Antibody mutants against a heavy metal transport protein

The target is a heavy metal transport/detoxification protein from Bacillota, or possibly one domain of it. The site lies mostly on its beta strands and includes both ends of the chain.

Target sequence: MLKKLSIEGMTCNHCVKRVENGLSELPGVKSVKVNLGSKSALVETEGEFDIQLLFNAVDEAGYDLTNVEVL

Starting antibody Fv: VH: QVQLQQSGPRLVRPSQTLSLTCAISGDSISSSDFIWSWIRQSPSRGLEWLGRTLYFNDWKDDYAVSVKSRITVNPDTSRNQFTLQLNSVTPEDTALYYCARTDIGGTDGPRTFDYWGQGTLVTVSS VL: QSALTQPASVSGSPGQSITISCTGTSSDIGGYDYVSWYQQHPDKAPKVLLYEVSKRPSGVSSRFSGSKSGNTASLTISGLQAEDQADYHCSSFSSEENYVFGGGTKLTVL

Co-folded model of the target and the binder:
Amino acid sequence: MLKKLSIEGMTCNHCVKRVENGLSELPGVKSVKVNLGSKSALVETEGEFDIQLLFNAVDEAGYDLTNVEVL
Amino acid sequence: QVQLQQSGPRLVRPSQTLSLTCAISGDSISSSDFIWSWIRQSPSRGLEWLGRTLYFNDWKDDYAVSVKSRITVNPDTSRNQFTLQLNSVTPEDTALYYCARTDIGGTDGPRTFDYWGQGTLVTVSS
Amino acid sequence: QSALTQPASVSGSPGQSITISCTGTSSDIGGYDYVSWYQQHPDKAPKVLLYEVSKRPSGVSSRFSGSKSGNTASLTISGLQAEDQADYHCSSFSSEENYVFGGGTKLTVL
Repeated sequence: MLKKLSIEGMTCNHCVKRVENGLSELPGVKSVKVNLGSKSALVETEGEFDIQLLFNAVDEAGYDLTNVEVL
Repeated sequence: QVQLQQSGPRLVRPSQTLSLTCAISGDSISSSDFIWSWIRQSPSRGLEWLGRTLYFNDWKDDYAVSVKSRITVNPDTSRNQFTLQLNSVTPEDTALYYCARTDIGGTDGPRTFDYWGQGTLVTVSS
Repeated sequence: QSALTQPASVSGSPGQSITISCTGTSSDIGGYDYVSWYQQHPDKAPKVLLYEVSKRPSGVSSRFSGSKSGNTASLTISGLQAEDQADYHCSSFSSEENYVFGGGTKLTVL
């Protein structure tokens, strides 16, 4: 299942890597691509997935996850 | 500037396969920023989404329940195009067929079809 | 039958406001804020007017506005003009079907 994440606070490329790493560590996440220009990330999840894990991971990376859309 | 150019036959006989092609200029079909869809329009059913393909790590497909047993949407990266195949057509498949893009990498809503092909009217008849 | 219900036709005179309804279920319009509206002139592809219920893309007149309540979304066209004569389609994300459309509404400007 593919999700689009809206993320505030990312200002540079090392921000991107912190978010990518945090999301990629989550169990059930298959793929992550962060786009700094659009302040977003695409995340592929498998099975039933608790979206709260996404909020927690982005918060722990130091940024604010403001929206999650199922694509 | 993005442009979607459609091609394919306008007449298909019942039980045959309908094949249409959508050639893309201005974007790469393999960009993870875009979803590529086929949509058809008929007087009796209005607009009807048929299926999509997108690249994200690998190629992902989704098809409308009404046609999923008969449809395939195939990307062709070498020609920067994607095709619709709809098998076992009947006269009820007569419609104006569009290809369309959705931008999921931008800041706007990823649920819209912002660029459309010119449309191909396909008649299914003996 | 279309997944979303629109009136088959509406009409209005120049300068008036008109509203087109689009009714679905809790699996689409009622459950999500991903309603879009498209304008389609004869022999043309549809063009996005609104997305996410009420947002306008760049270049779309502020005469077009949108709202929803429960399972029903609405497109309002104020200050009706001759060029607004077209077909109008609503669409929504659906948890069951991915994308669903209304049957379309023909707007006649008298």

Antibody residues are labelled heavy or light and numbered sequentially along each chain; unlabelled residues are the target's. All structures and binding effects here are computed, and none comes from an experiment. Each mutant is made from, and compared with, the incumbent, the best design so far.

1. Q: In CDR-H3, heavy I104 lies against L42 and L71 and hydrogen-bonds through its backbone to K4. Heavy R111 touches L71 and bonds to the V70 backbone. What does heavy I104V/R111L do? A: It ranks worse, and the complex cannot be placed reliably. A shorter side chain and the loss of arginine's hydrogen-bond donors could each contribute.

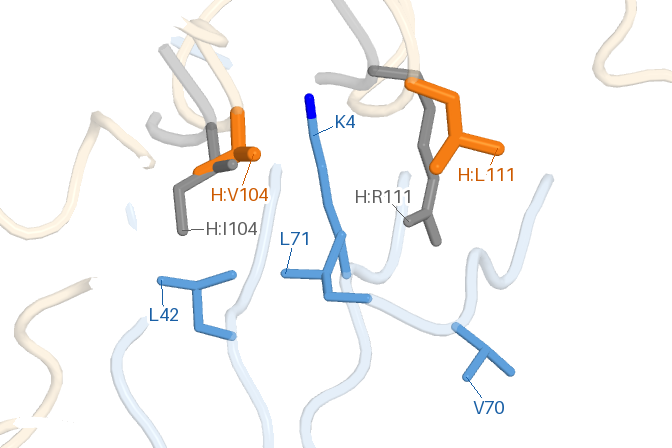
Heavy I104V/R111L near K4, L42, V70 and L71, with old side chains gray, new ones orange and target residues blue. In every panel, a dashed line is a polar contact in that particular model; the text follows the consensus of the predictions, so the two can differ.

2. Q: Heavy P110, in CDR-H3, rests against E69 and L71. How does heavy P110V fare? A: Predicted affinity rises sharply, making this the incumbent. Valine keeps the same partners, light Y34 gains a hydrogen bond to the V70 backbone, and heavy R111 stops leaning on L71. Removing proline's ring may let the loop settle better while staying compact and nonpolar.

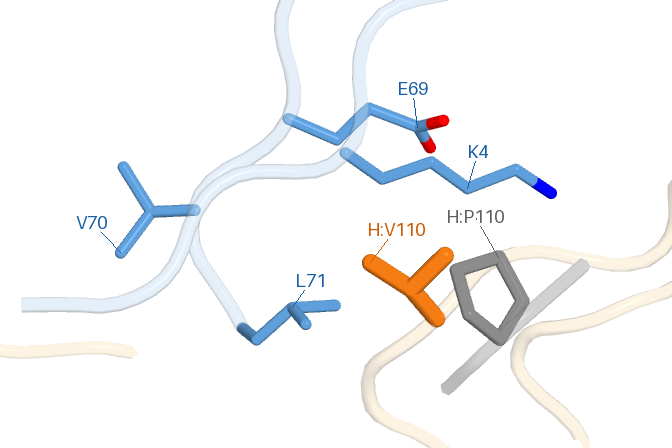
Heavy P110V with K4, E69, V70 and L71.

3. Q: Heavy K60 (CDR-H2) forms a salt bridge with E44, heavy G109 (CDR-H3) grazes E69, and light Y34 (CDR-L1) bonds to the V70 backbone. What follows from heavy K60T/G109S with light Y34T? A: The mutant comes out far behind in the prediction. Heavy T60 only brushes E44 and the other new residues find no lasting partner, although heavy R111 gains a salt bridge with E69. The threonines are probably too short to replace the lost bonds.

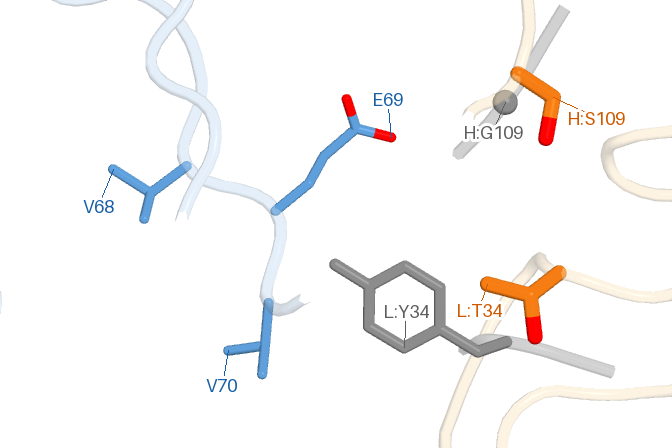
Light Y34T and heavy G109S with V68, E69 and V70.

4. Q: Heavy F56, in CDR-H2, covers L2, S31, V32, K33, L42, V43 and E44. What is the effect of heavy F56E? A: It is expected to reduce affinity greatly, and no dependable binding geometry emerges. Burying a carboxylate beside leucines and the acidic E44 is probably costly.

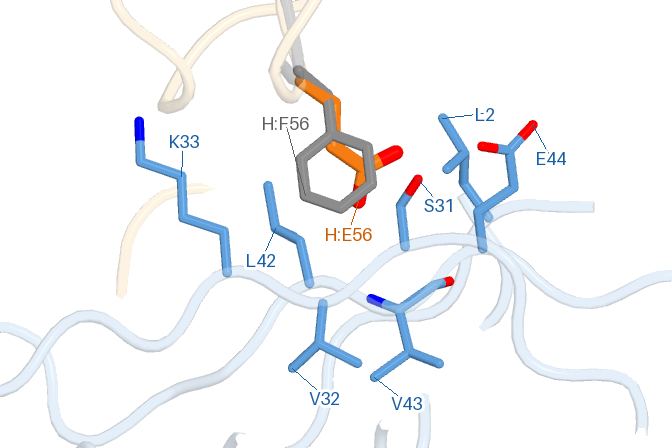
Heavy F56E laid onto the earlier pose, near L2, K33, L42 and E44.

5. Q: Heavy S32, in CDR-H1, hydrogen-bonds to K33, part of the patch under heavy F56. What about heavy S32R/F56K? A: Predicted affinity falls steeply, and the arrangement of the complex is uncertain. Either positive charge might repel K33, and lysine may suit the leucines poorly.

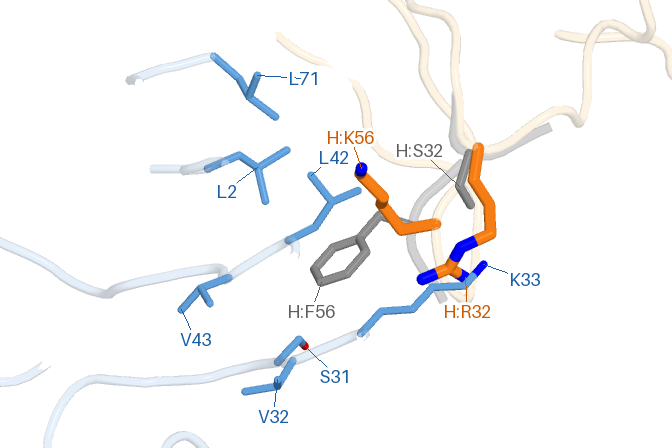
Heavy S32R/F56K laid onto the earlier pose, near L2, S31, K33 and L42.

6. Q: Heavy G106 (CDR-H3) bonds to K4 through its backbone, and light N98 (CDR-L3) skims L71. How does heavy G106D with light N98L compare? A: It ranks better and becomes the incumbent. The backbone bond persists, and light L98 grazes M1 and L71. Heavy K60 now nestles against E44, and heavy R111 against V70 and L71. Aspartate may complement K4's charge, but no salt bridge appears and neither mutation is tested alone.

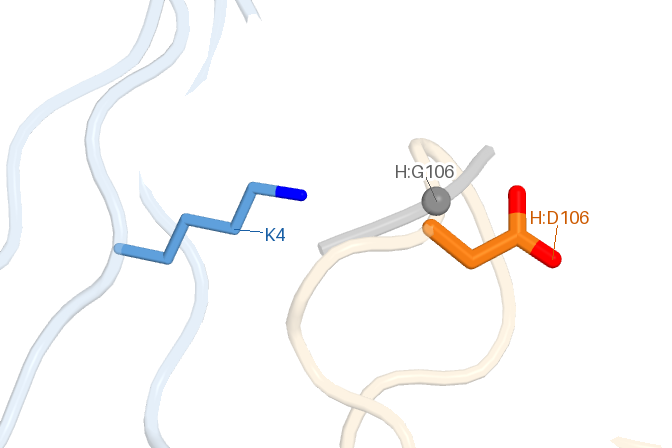
Heavy G106D with K4.

7. Q: Heavy K60 lies along E44 and pairs with its charge. What happens with heavy K60W? A: It is expected to hurt. The antibody shifts, setting tryptophan against L2, S31, K33 and L42. Heavy F56 leaves L2 and S31 for N35 and S40, and heavy S32 loses its bond to K33. The bulky ring seems to displace its neighbour while forfeiting the salt bridge.

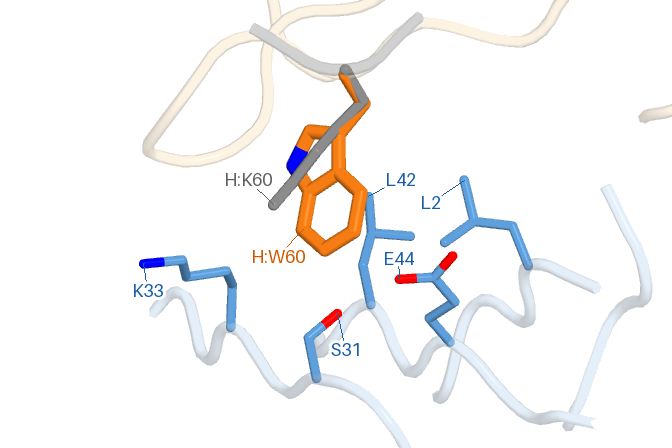
Heavy K60W near L2, S31, K33, L42 and E44, with the old binder laid onto the new pose.

8. Q: Heavy F56 spans the strands carrying L2, K33 and L42. Where does heavy F56I rank? A: It ranks worse. Isoleucine reaches only L2 and L42, heavy S32 loses its bond to K33, and heavy R111 loses its packing. A smaller side chain that branches near the backbone probably covers this patch less well.

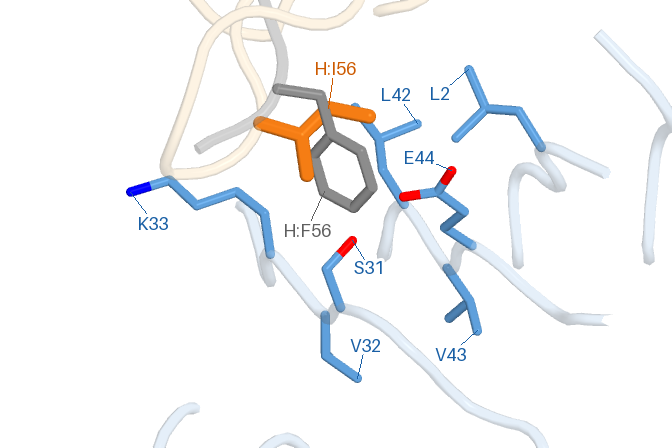
Heavy F56I with L2, S31, K33, L42 and E44.

9. Q: Heavy S32 bonds to K33, its CDR-H1 neighbour heavy D33 has no consistent partner, and heavy F56 covers the patch around L42. What does heavy S32L/D33N/F56L do? A: It is expected to enhance affinity and is carried forward. Heavy L32 lies against K33 and N35, heavy N33 hydrogen-bonds to N35, and heavy L56 retains S31, K33 and L42. The added CDR-H1 contacts may outweigh the smaller footprint at heavy 56, though the contributions cannot be separated.

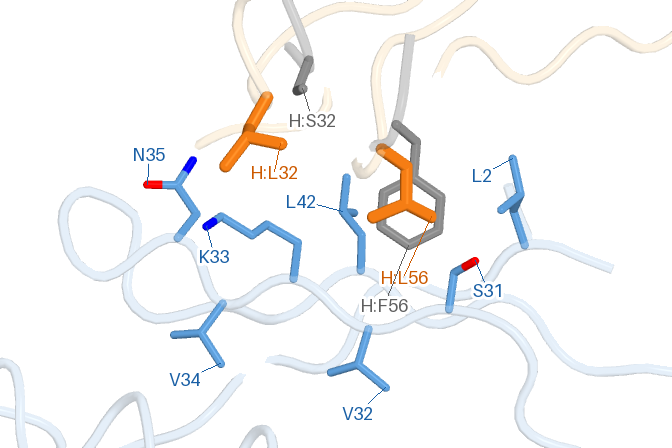
Heavy S32L/F56L with S31, K33, N35 and L42.

10. Q: Heavy L32 touches K33 and N35, heavy K60 bonds to S31 and E44, and heavy G105 (CDR-H3) brushes K4 and S38. How does heavy L32K/K60F/G105D fare? A: Predicted affinity falls a long way. Heavy D105 hydrogen-bonds to S38, but heavy K32 disengages, heavy N33 loses its bond to N35, and heavy F60 meets E44 without a salt bridge. Repulsion from K33 and the missing charge pair are plausible causes.

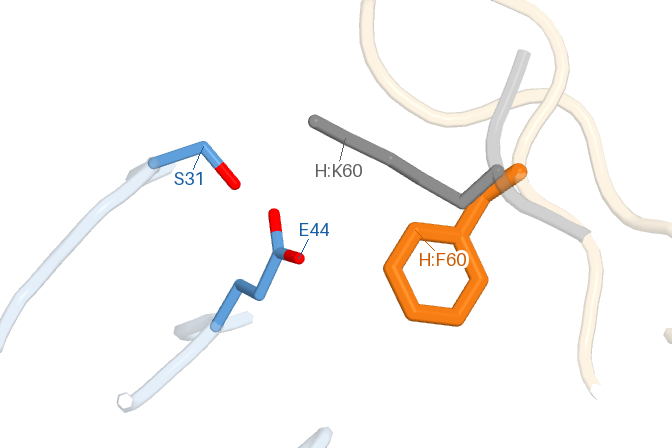
Heavy K60F with S31 and E44.

11. Q: Heavy G105 sits lightly by K4 and S38, while heavy V110 contacts E69 and L71. What comes of heavy G105N/V110Y? A: It ranks far worse. Asparagine touches S38, and tyrosine adds a hydrogen bond to E69. However, heavy R111 moves its bond from the L71 backbone to that of V70, and light Y34 loses its own. The large ring may disturb the fit around the target's tail.

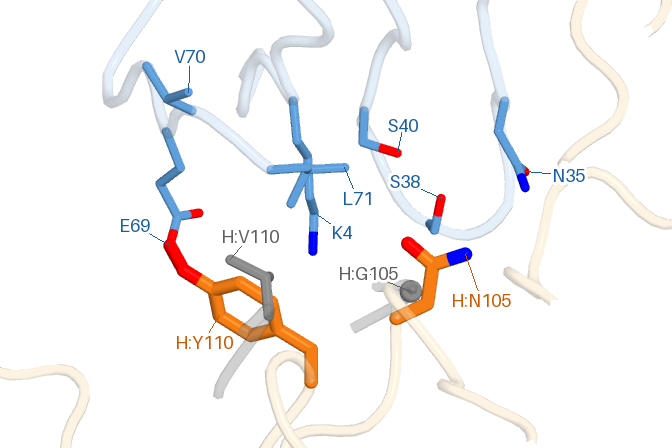
Heavy G105N/V110Y with K4, S38, E69, V70 and L71.

12. Q: Heavy L56 meets S31, K33 and L42, and heavy V110 meets E69 and L71. What is predicted for heavy L56F/V110I? A: The pair is expected to hurt badly. Phenylalanine spreads wider and isoleucine trades L71 for K4, while CDR-H1 loses N35 and heavy L54 loses L2. Extra bulk at either position may push neighbours out of place.

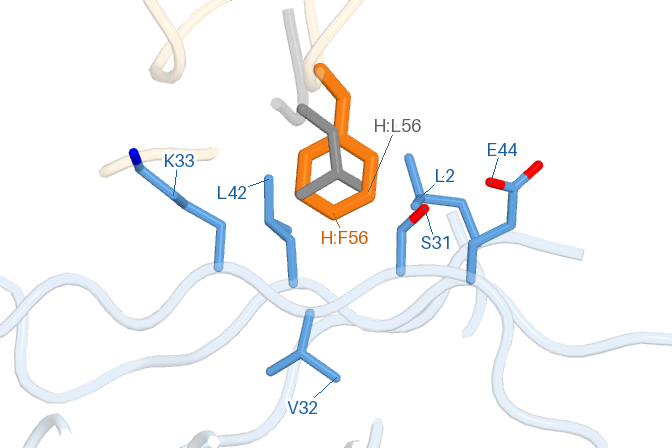
Heavy L56F with L2, S31, K33, L42 and E44.

13. Q: Heavy R52 (CDR-H2) and heavy R111 hydrogen-bond to the L71 backbone. How does heavy R52K/R111G compare? A: It comes out far behind in the prediction, with no trustworthy structure. Glycine has no side chain and lysine lacks arginine's broad array of donors, so the hold on the tail probably suffers.

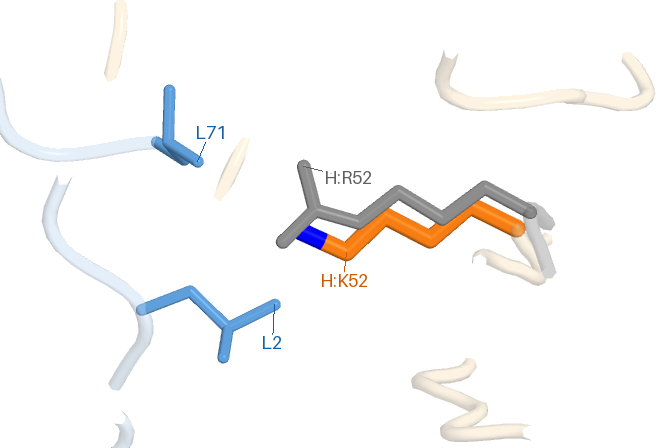
Heavy R52K with L2 and L71.

14. Q: Heavy V110 rests on E69 and L71, with K4 nearby. What does heavy V110D do? A: Predicted affinity falls. Aspartate forms a salt bridge with K4 but sits close to the negative E69. Light Y34 loses its bond to V70, and light F93 leaves M1. Repulsion and lost nonpolar contact likely cost more than the bridge returns.

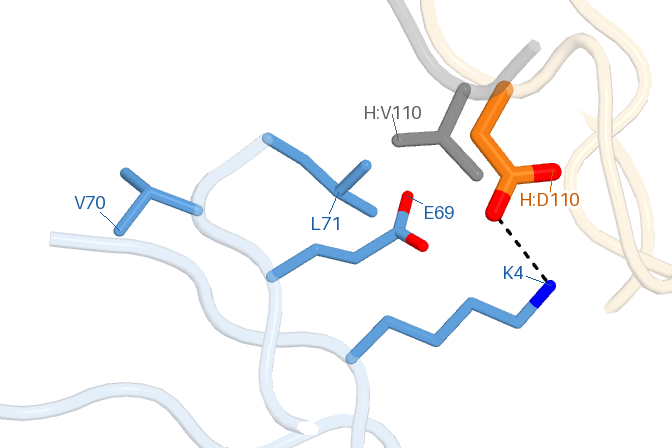
Heavy V110D with K4, E69, V70 and L71.

15. Q: Heavy L32 touches K33 and N35, heavy N33 bonds to N35, and heavy I104 engages K4, L42 and L71. What about heavy L32Q/N33I/I104M? A: This is expected to reduce affinity substantially. Methionine keeps the old contacts, but glutamine retains only K33 and heavy I33 merely skims N35. Heavy R111 and light Y34 also lose their bonds to the tail. These missing hydrogen bonds may explain the drop.

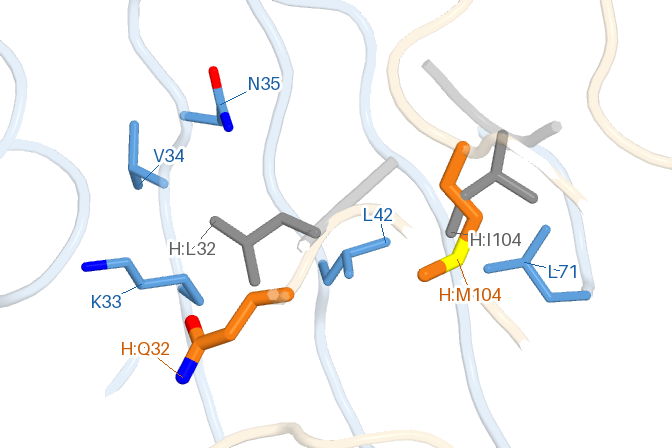
Heavy L32Q/I104M with K33, N35, L42 and L71.

16. Q: Heavy L56 contacts S31, K33 and L42, and light E52 (CDR-L2) sits near the like-charged E69. Where does heavy L56T with light E52D land? A: Predicted affinity is about unchanged, and the incumbent stays. Threonine keeps K33 and L42, and aspartate remains near E69. Heavy R111 gains a salt bridge with E69 and shifts its hydrogen bond from L71 to V70, while light Y34 loses its bond. Gains and losses appear to cancel.

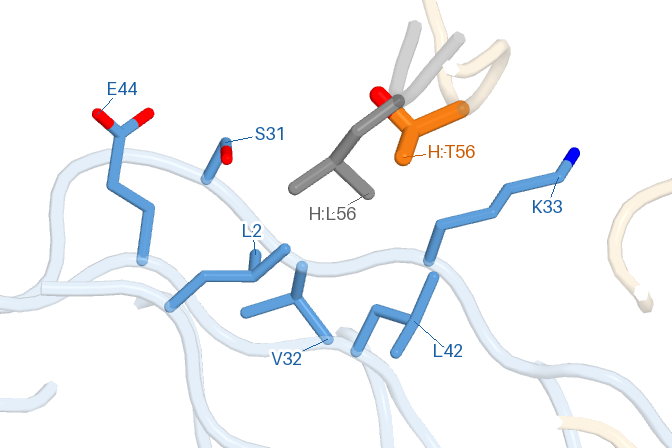
Heavy L56T with L2, S31, K33 and L42.

17. Q: In CDR-H2, heavy R52 and heavy N57 bond to the backbones of L71 and V32 respectively, and heavy L56 covers S31, K33 and L42. What follows from heavy R52Y/L56D/N57Q? A: The mutant ranks far worse, and its placement is unresolved. An acid at heavy 56 is a likely liability, as in mutant 4, and the other mutations may disrupt the backbone bonds.

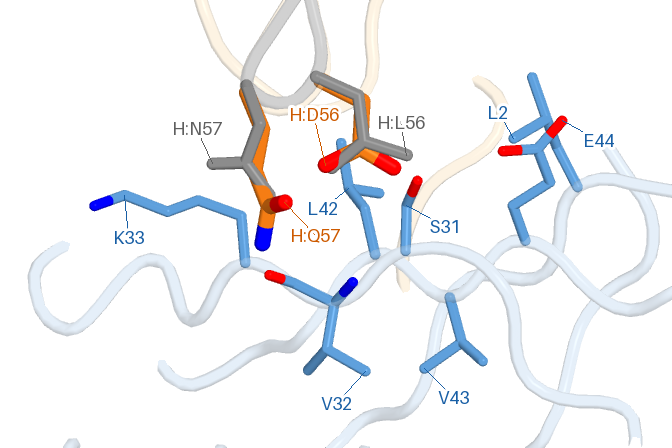
Heavy L56D/N57Q laid onto the earlier pose, near S31, V32, K33, L42 and E44.

18. Q: Heavy N33 bonds to N35, and heavy N57 to the V32 backbone. How does heavy N33T/N57D fare? A: Predicted affinity falls sharply. Threonine makes no lasting contact, aspartate only grazes S31, and heavy L32 slips off N35. Threonine probably lacks the reach, and aspartate lacks the amide's hydrogen-bond donor.

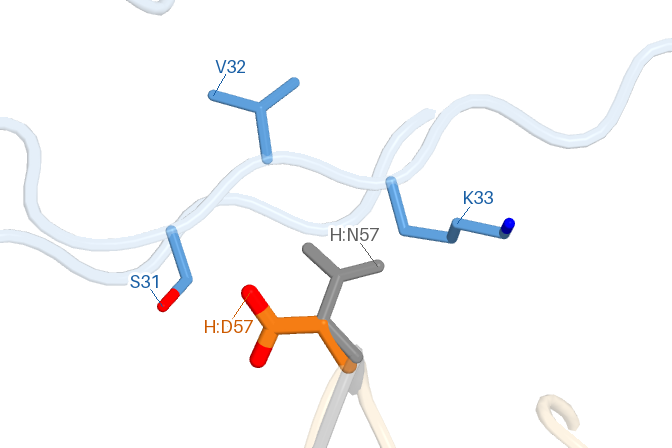
Heavy N57D with S31, V32 and K33.

The best design is mutant 9, which ranks far better than the start and has a confidently predicted interface. It carries heavy S32L/D33N/F56L/G106D/P110V and light N98L.

Final sequence: VH: QVQLQQSGPRLVRPSQTLSLTCAISGDSISSLNFIWSWIRQSPSRGLEWLGRTLYLNDWKDDYAVSVKSRITVNPDTSRNQFTLQLNSVTPEDTALYYCARTDIGDTDGVRTFDYWGQGTLVTVSS VL: QSALTQPASVSGSPGQSITISCTGTSSDIGGYDYVSWYQQHPDKAPKVLLYEVSKRPSGVSSRFSGSKSGNTASLTISGLQAEDQADYHCSSFSSEELYVFGGGTKLTVL

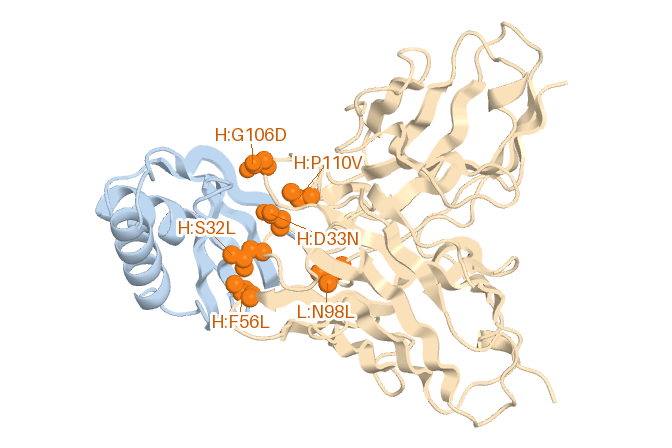
The final complex, with the target pale blue, the binder pale orange and side chains that differ from the start as orange spheres.

At the target's tail, the predictions favor a compact nonpolar side chain at heavy 110, where valine gives the clearest gain. Around it, heavy R52, heavy R111 and light Y34 supply hydrogen bonds to the backbone of V70 and L71, and the hydrophobic heavy I104 spans L42 and L71.

Across the strands, they favor an uncharged residue at heavy 56, such as leucine, and a lysine at heavy 60 to pair with E44. Leucine at heavy 32 covers K33 and N35, while asparagines at heavy 33 and 57 bond to N35 and V32. Many of these preferences rest on combined mutations and remain tentative.

The predictions disfavor charge at heavy 56, an acid at heavy 110 and aromatic rings at heavy 60. Less certainly, they also argue against extra bulk at heavy 110 and positive charge at heavy 32. New contacts seldom pay in these models when they cost the existing hydrogen bonds to N35 or the tail.